# Editing a nanobody against a Peptoniphilus DUF4364 protein

The target is a DUF4364 domain-containing protein from Peptoniphilus.

Target sequence: MNSVPIHTLASDKLYLLATIKQSGGNMSRRALQDTILSEGRMNYFFLCQYILELVEANFLSERGDDLLLTREGEEAFAMFADQLNDDDAKAFQVEDVDYRITRDGEHITYEKRIDGTMVFSLSILNSESTDISEEHKKDIIENFIQCIKKASI

Starting nanobody, numbered sequentially rather than by an antibody scheme: ELQLVESGGGLVQAGGSLTVSCAASGDTPLNGPAGWSRQAPGKERELVAEIYSDGSTKYADTVKGRFTISRDNAKNTLYLQMNSLKPEDTAMYYCAAIRRITKTLGIPHWGQGTQVTVSG

Folding the sequences together gives this model.
């Protein structure tokens, strides 16, 4: 693993570079780790190894707790970006995702729209008083979607 | 500096048991994230067991129920108890540890490995 040239490990390391680039070229180590580990894309031990290798290669630099994409890292990503597999490449497509929770008298409606198209809608009868913060509505709706997926065969 | 040295590998019959251990040298204790990986010939290295600072453990599905990771902080030693061994468990087994430099910066360390061979 750690002795293999970067072009043979390109997918994992390339994915890390792409993740940081999507965040504007600057991402805290904690944010990167949370993102990658929540996706299940890499094991924690290998993630630590790959970050170390990218810093040693000067594709990333460290500033406090932040990882910064260097000019060399941007050039490496540009050179190898077409080697992202299809699933990884889809992860970096920009989508206009809109989450809404609305109350219509008797009903609370939970919606997810992607690029204007509704992809999820759940309406329940209003039997419970709940204050729902804007900062949690994505998590709530995604949890509903995941629960329904787990219940489907 | 942290150096990891594995021992306890060897040849064992299918269905048998074996314990491998990993001793850490130097002043840094093995009290952070640690684990065991393995690599069979022609295969990619995989993490098979992990133990974290709070004592929680995680196992690969292929070894769950058969392997147990544990740690002895007084001896600065990590263990992998392997039961009900199968020929598919034949691999070089590597100790891993994360040396935590800050709350968010961890430096991975890997041992040189110990061979486990399951016959039959």
């Amino acid at each position: 693993m750690n002795s293999v040239p970067i072009h043979t490990l390109a997918s994992d390391k390339l994915y890390l570079l792409a993740t940081i680039k999507q965040s504007g070229g600057n991402m805290s180590r904690r944010a990167l780790q949370d993102t990658i580990l929540s996706e299940g894309r890499m094991n924690y031990f290998f993630l630590c190894q790959y970050i170390l290798e990218l810093v040693e290669a000067n594709f990333l630099s460290e500033r406090g707790d932040d990882l910064l994409l260097t000019r060399e890292g941007e050039e490496a990503f540009a050179m190898f970006a077409d080697q992202l597999n299809d699933d990884d490449a889809k992860a970096f497509q920009v989508e206009d995702v809109d989450y809404r929770i609305t109350r219509d008298g008797e009903h609370i409606t939970y919606e997810k729209r992607i690029d204007g198209t509704m992809v999820f809608s759940l309406s329940i009868l209003n039997s419970e008083s709940t204050d729902i913060s804007e900062e949690h509505k994505k998590d709530i709706i995604e949890n509903f979607i995941q629960c329904i997926k787990k219940a489907s065969i | 500096e942290l150096q990891l040295v594995e021992s306890g590998g060897g040849l064992v019959q299918a269905g048998g048991s074996l314990t491998v251990s990993c001793a850490a040298s130097g002043d840094t204790p093995l009290n952070g994230p640690a684990g065991w990986s393995r690599q069979a010939p022609g295969k990619e290295r995989e993490l098979v067991a992990e133990i974290y600072s709070d004592g929680s453990t995680k196992y690969a599905d292929t070894v769950k129920g058969r392997f147990t990771i544990s740690r002895d902080n007084a001896k600065n030693t990590l263990y992998l108890q392997m039961n009900s061994l199968k020929p598919e468990d034949t691999a070089m087994y590597y100790c891993a540890a994360i040396r935590r430099i800050t709350k968010t910066l961890g430096i991975p360390h890997w041992g040189q490995g110990t061979q486990v061979t399951v016959s039959g």

Every structure and binding outcome here comes from a computed prediction, not from a measurement.

## T104S

Thr104, in the binder's CDR3 loop, forms a hydrogen bond with target Asp65. What happens when serine keeps the hydroxyl but gives up the methyl group?

Predicted binding is essentially unchanged. Ser104 makes the same bond to Asp65, which suggests that the hydroxyl is enough in this setting. The starting design remains the running best.

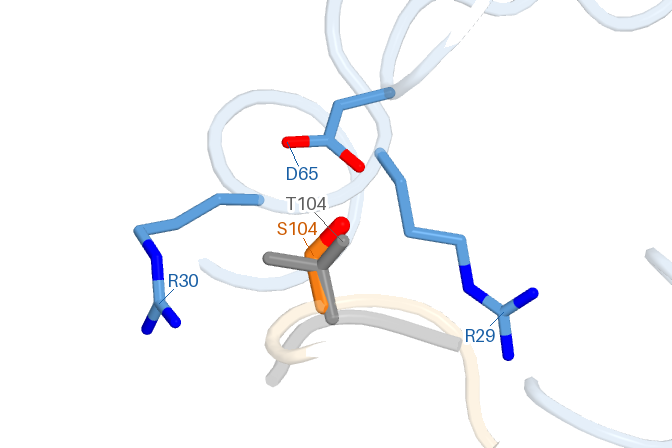
T104S is shown near target Arg29, Arg30 and Asp65, with the old side chain in gray, the new one in orange and the target's residues in blue. Only one of the repeated predictions is pictured each time, with dashes for its possible hydrogen bonds; a bond that most other predictions lack is treated as absent in the text.

## R100K

Binder Arg100, also in CDR3, has no consistent contact with the target. Does it matter if lysine carries the positive charge instead?

Predicted binding is greatly improved, and R100K is carried forward. Lys100 only grazes target Tyr44, too little to explain so large a gain. Its slimmer side chain may be easier to accommodate than arginine's broad guanidinium group.

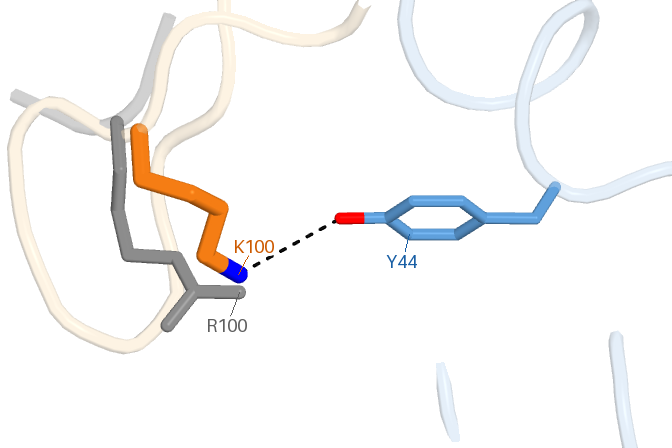
R100K is shown with target Tyr44.

## E50Q

In CDR2, binder Glu50 hydrogen-bonds to target Asn43 and rests against Phe45. How does glutamine, similar in shape but neutral, fare in its place?

The edit is expected to hurt badly, so Glu50 stays. This candidate cannot be placed reliably on the target, leaving its contacts unknown. Glutamine removes a charge and swaps an acceptor oxygen for a donor group, so one inference is that the site around Asn43 prefers a carboxylate.

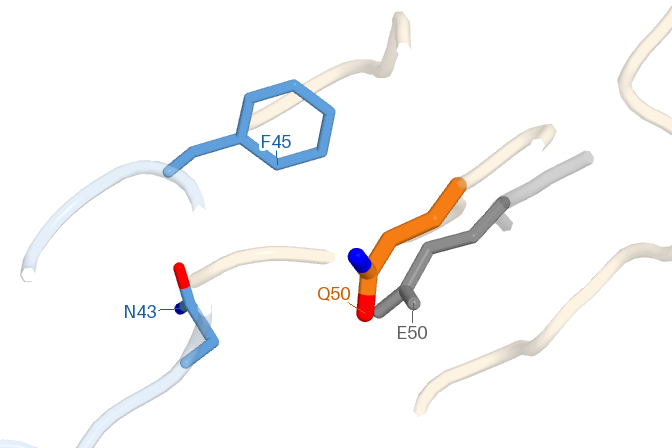
E50Q is shown with target Asn43 and Phe45.

## K103P

Lys103 sits in the binder's CDR3 without any lasting hold on the target. What follows when this flexible, charged residue becomes proline?

Predicted binding is improved, and the running best now carries R100K and K103P. Pro103 itself merely brushes target Arg30, but the backbone of neighboring Thr104 gains a hydrogen bond to target Gln33. Proline restricts backbone rotation, so it may hold the loop in a shape that presents Thr104 to the target.

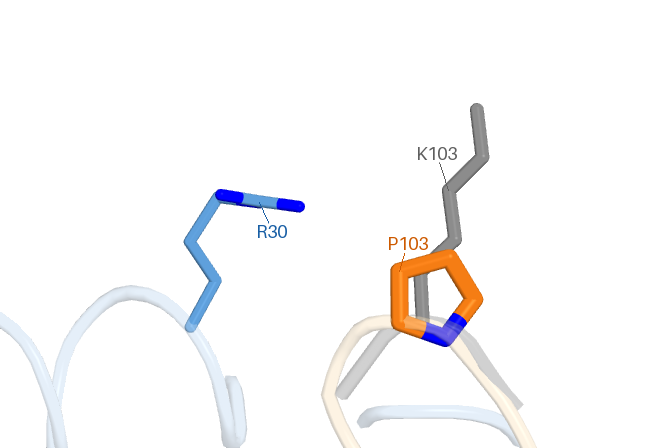
K103P is shown with target Arg30.

## R99E and P108V

In the binder's CDR3, Arg99 makes no regular target contact, while Pro108 lies against target Cys48, Gln49 and Leu52. What comes of reversing the charge at 99 and placing valine at 108 together?

Predicted binding is sharply reduced, and the pair is set aside. No dependable model of the complex emerges. Losing the proline ring could disturb the fit against the target helix, but this candidate cannot separate that effect from the charge reversal.

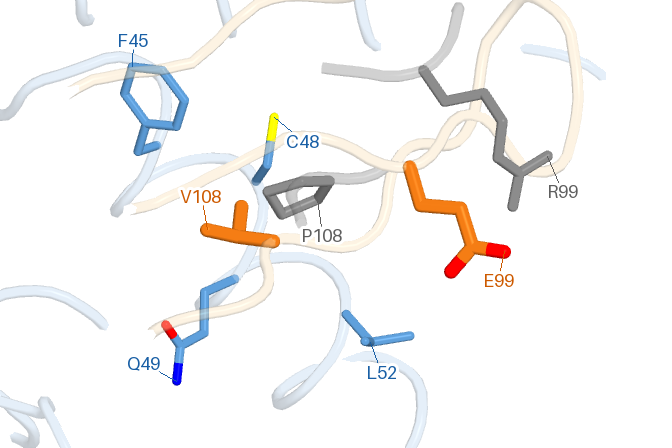
P108V and R99E are shown with target Phe45, Cys48, Gln49 and Leu52.

## Y52W and I98L

Binder Tyr52, in CDR2, lightly touches target Tyr44 and Phe45. Binder Ile98, in CDR3, packs against those same rings and target Cys48. How does a candidate with a larger aromatic at 52 and leucine at 98 compare?

Together the edits are expected to hurt a great deal, and neither is kept. Trp52 does settle against Tyr44 and Phe45, and Leu98 retains isoleucine's partners, but binder Pro33 loses its contact with Tyr44. Either edit might upset the fit around the target's rings. Added contact at one position need not mean a better interface.

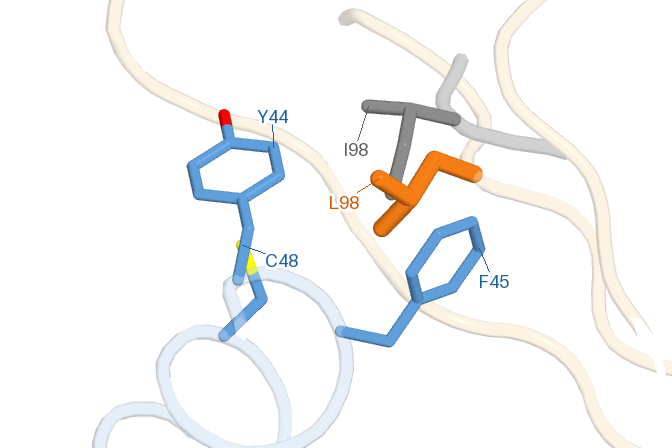
I98L is shown with target Tyr44, Phe45 and Cys48.

## T104S alongside Pro103

In the running best, binder Thr104 now leans on target Arg29 and Arg30, hydrogen-bonds to Asp65 and reaches Gln33 through a backbone hydrogen bond. What does serine do in these surroundings?

Predicted binding again stays about level, and threonine is retained. Ser104 keeps the Arg30 contact and the backbone bond but loses Arg29 and Asp65. Those lost interactions therefore seem to add little in this version of the loop.

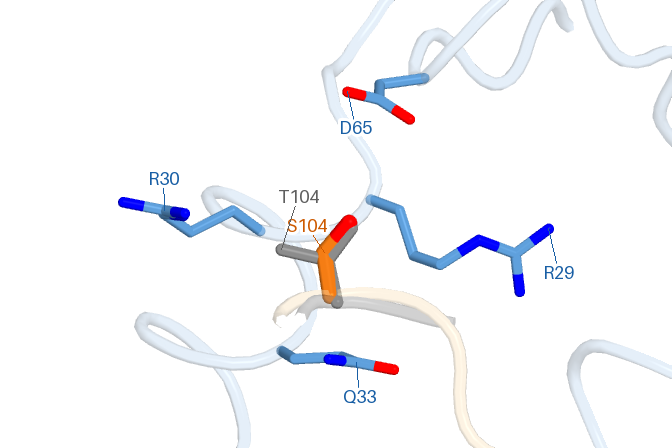
T104S is shown with target Arg29, Arg30, Gln33 and Asp65.

## G106V

Gly106, in the binder's CDR3, has only a glancing contact with target Cys48. What is the effect of giving it valine's branched side chain?

This reduces predicted binding, so glycine stays. Val106 packs against target Arg29, while binder Thr104 loses its contact with Arg30 and its hydrogen bonds to Gln33 and Asp65, now simply resting on Asp65. Glycine permits backbone shapes that valine disfavors, and the loop may need one of them to position Thr104.

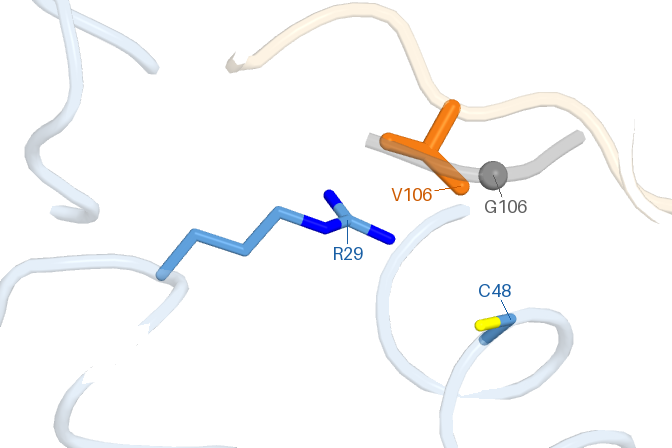
G106V is shown with target Arg29 and Cys48.

## I98L

Binder Ile98 sits against target Tyr44, Phe45 and Cys48. What happens when it becomes leucine and binder Tyr52 is left alone?

Predicted binding falls steeply, and the running best stands. The candidate has no trustworthy bound arrangement. Leucine matches isoleucine in size but branches farther from the backbone, so shape probably matters here beyond hydrophobicity. I98L could account for the earlier loss with Y52W, though the effect of Y52W alone remains unknown.

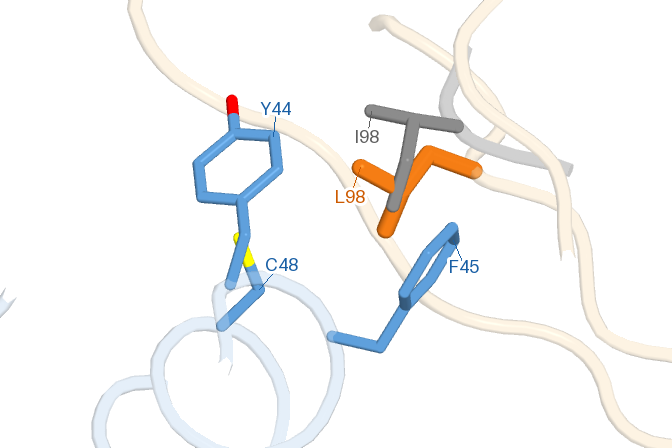
I98L is shown beside target Tyr44, Phe45 and Cys48.

## A34P

Ala34, in the binder's CDR1, just reaches target Phe45. How does proline do here, directly after binder Pro33?

A large reduction in predicted binding follows, and the edit is dropped. The complex is too uncertain to read contacts from. Proline removes a backbone hydrogen-bond donor and constrains the chain, which may distort this part of the nanobody.

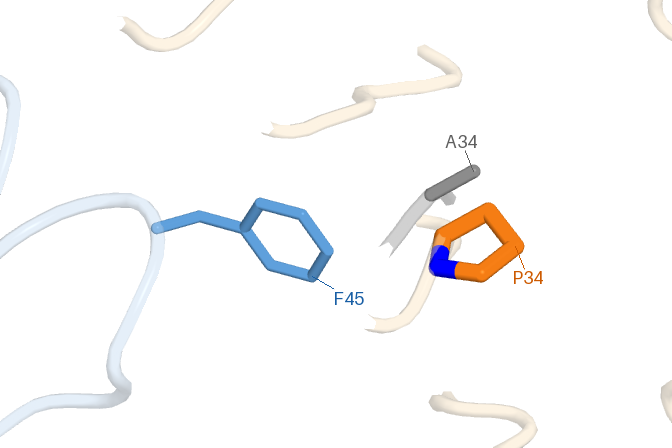
A34P is shown with target Phe45.

## A34L and R99E

Binder Ala34 makes faint contact with target Phe45, and binder Arg99 has no settled partner on the target. What if they become leucine and glutamate, respectively?

The pair is expected to help, and both edits join R100K and K103P in the running best. The contacts do not explain the gain: Leu34 still only skims Phe45, and Glu99 finds no steady partner. Better packing within the binder or a more suitable loop charge is possible, but neither edit can be credited alone. Since R99E is tolerated here, P108V becomes the likelier cause of the earlier loss with that pair.

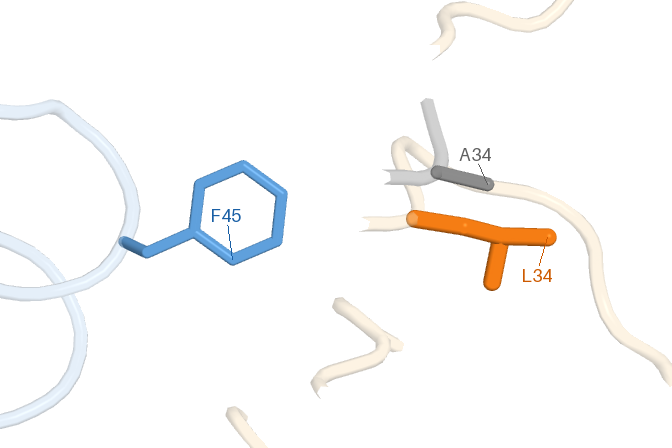
A34L is shown with target Phe45.

## I98F

Binder Ile98 still meets target Tyr44, Phe45 and Cys48. How does phenylalanine, with an aromatic ring of its own, suit these neighbors?

It greatly reduces predicted binding, so Ile98 is kept. No convincing placement on the target is found. The ring may be too bulky or too flat, and together with the leucine result this suggests a space closely matched to isoleucine.

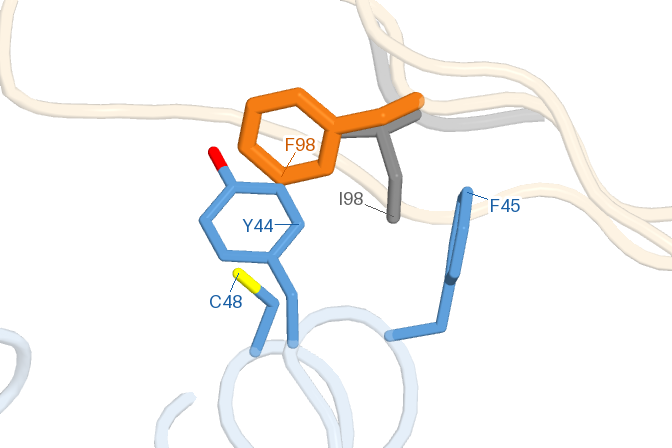
I98F is shown with target Tyr44, Phe45 and Cys48.

## P33L

In CDR1, binder Pro33 lies against the rings of target Tyr44 and Phe45. What does the larger, more flexible leucine do there?

Leucine is expected to hurt, and it is not carried forward. Leu33 still contacts both rings, but other interactions disappear: binder Leu47 with target Phe46, binder Thr104 with target Arg29, and the hydrogen bond from binder Glu50 to target Asn43. Such scattered losses suggest that the binder shifts to make room.

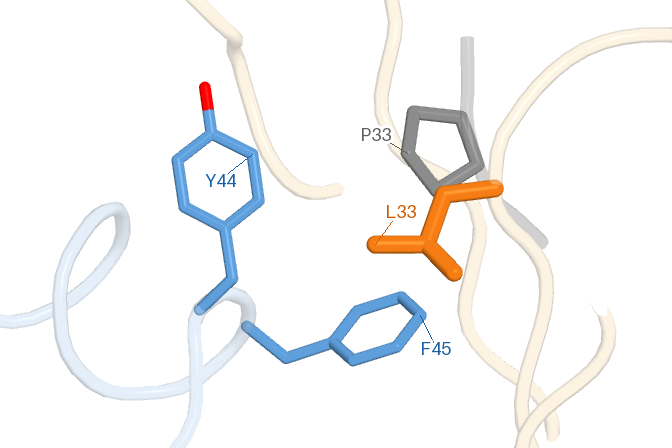
P33L is shown with target Tyr44 and Phe45.

## P33M

Methionine offers a long, unbranched side chain. How does it compare with binder Pro33 against target Tyr44 and Phe45?

Predicted binding is much reduced, and proline stays. Met33 keeps both partners, while binder Glu50 no longer packs against Phe45, a small change that hardly explains the size of the drop. Both replacements at 33 point toward a preference for proline's compact, rigid ring.

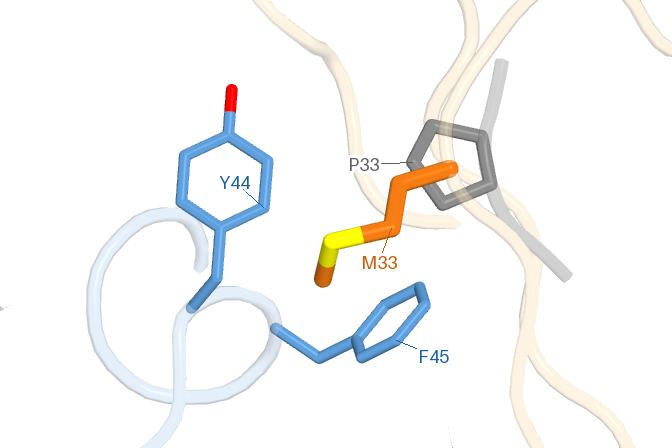
P33M is shown with target Tyr44 and Phe45.

## P108F

Binder Pro108 nestles against Cys48, Gln49 and Leu52 on a target helix. What happens when phenylalanine brings a larger hydrophobic surface to this spot?

The edit is expected to hurt severely, leaving the running best as it is. The modelled complex is too doubtful to assign new contacts. Phenylalanine may crowd the helix, but the candidate with the smaller valine also fared poorly, so losing proline's backbone constraint is a plausible shared cause.

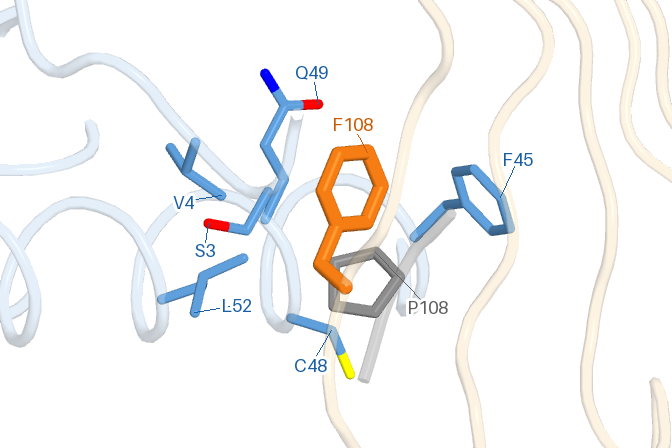
P108F is shown with target residues including Phe45, Cys48, Gln49 and Leu52.

## The design with A34L, R99E, R100K and K103P

The best design overall carries A34L, R99E, R100K and K103P. Its predicted binding is greatly improved over the start, and its interface is modelled with moderate confidence.

Final sequence: ELQLVESGGGLVQAGGSLTVSCAASGDTPLNGPLGWSRQAPGKERELVAEIYSDGSTKYADTVKGRFTISRDNAKNTLYLQMNSLKPEDTAMYYCAAIEKITPTLGIPHWGQGTQVTVSG

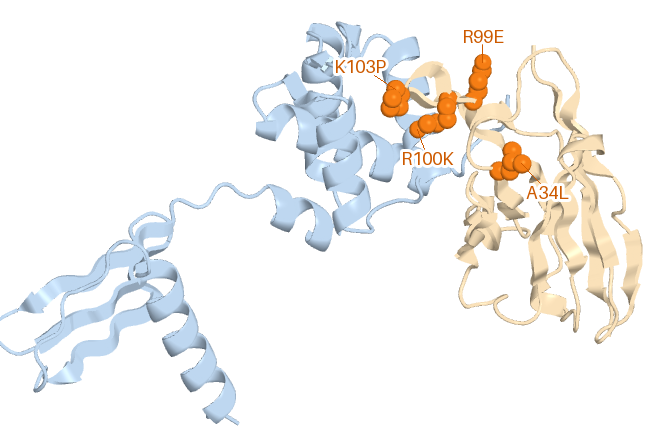
The whole final complex is shown with the target in pale blue, the binder in pale orange and the side chains that differ from the start as orange spheres.

## What this target wants from a binder

The predictions favor closely fitted nonpolar side chains against the target helix bearing Tyr44, Phe45, Phe46, Cys48, Gln49 and Leu52. Binder Pro33, Ile98 and Pro108 cover much of this surface, and every candidate that replaces one is expected to bind less well. Binder Ala96 and framework residues Arg45, Leu47 and Trp110 add packing, though no candidate tests them.

Around this patch, the predictions favor a carboxylate at binder position 50, facing target Asn43, and accept threonine or serine at 104, with its backbone bonded to target Gln33. Binder Pro103 and Gly106 appear to support that loop shape. Untested contacts include binder Leu105 against target Arg29, and hydrogen bonds from binder Glu44 to target Thr8 and from binder Trp110 to target Gln49.

Binder positions with little direct contact also count: the predictions favor lysine over arginine at 100, and Leu34 together with Glu99. They disfavor proline at 34, glutamine at 50, valine at 106, and larger or differently branched side chains at 33, 98 and 108.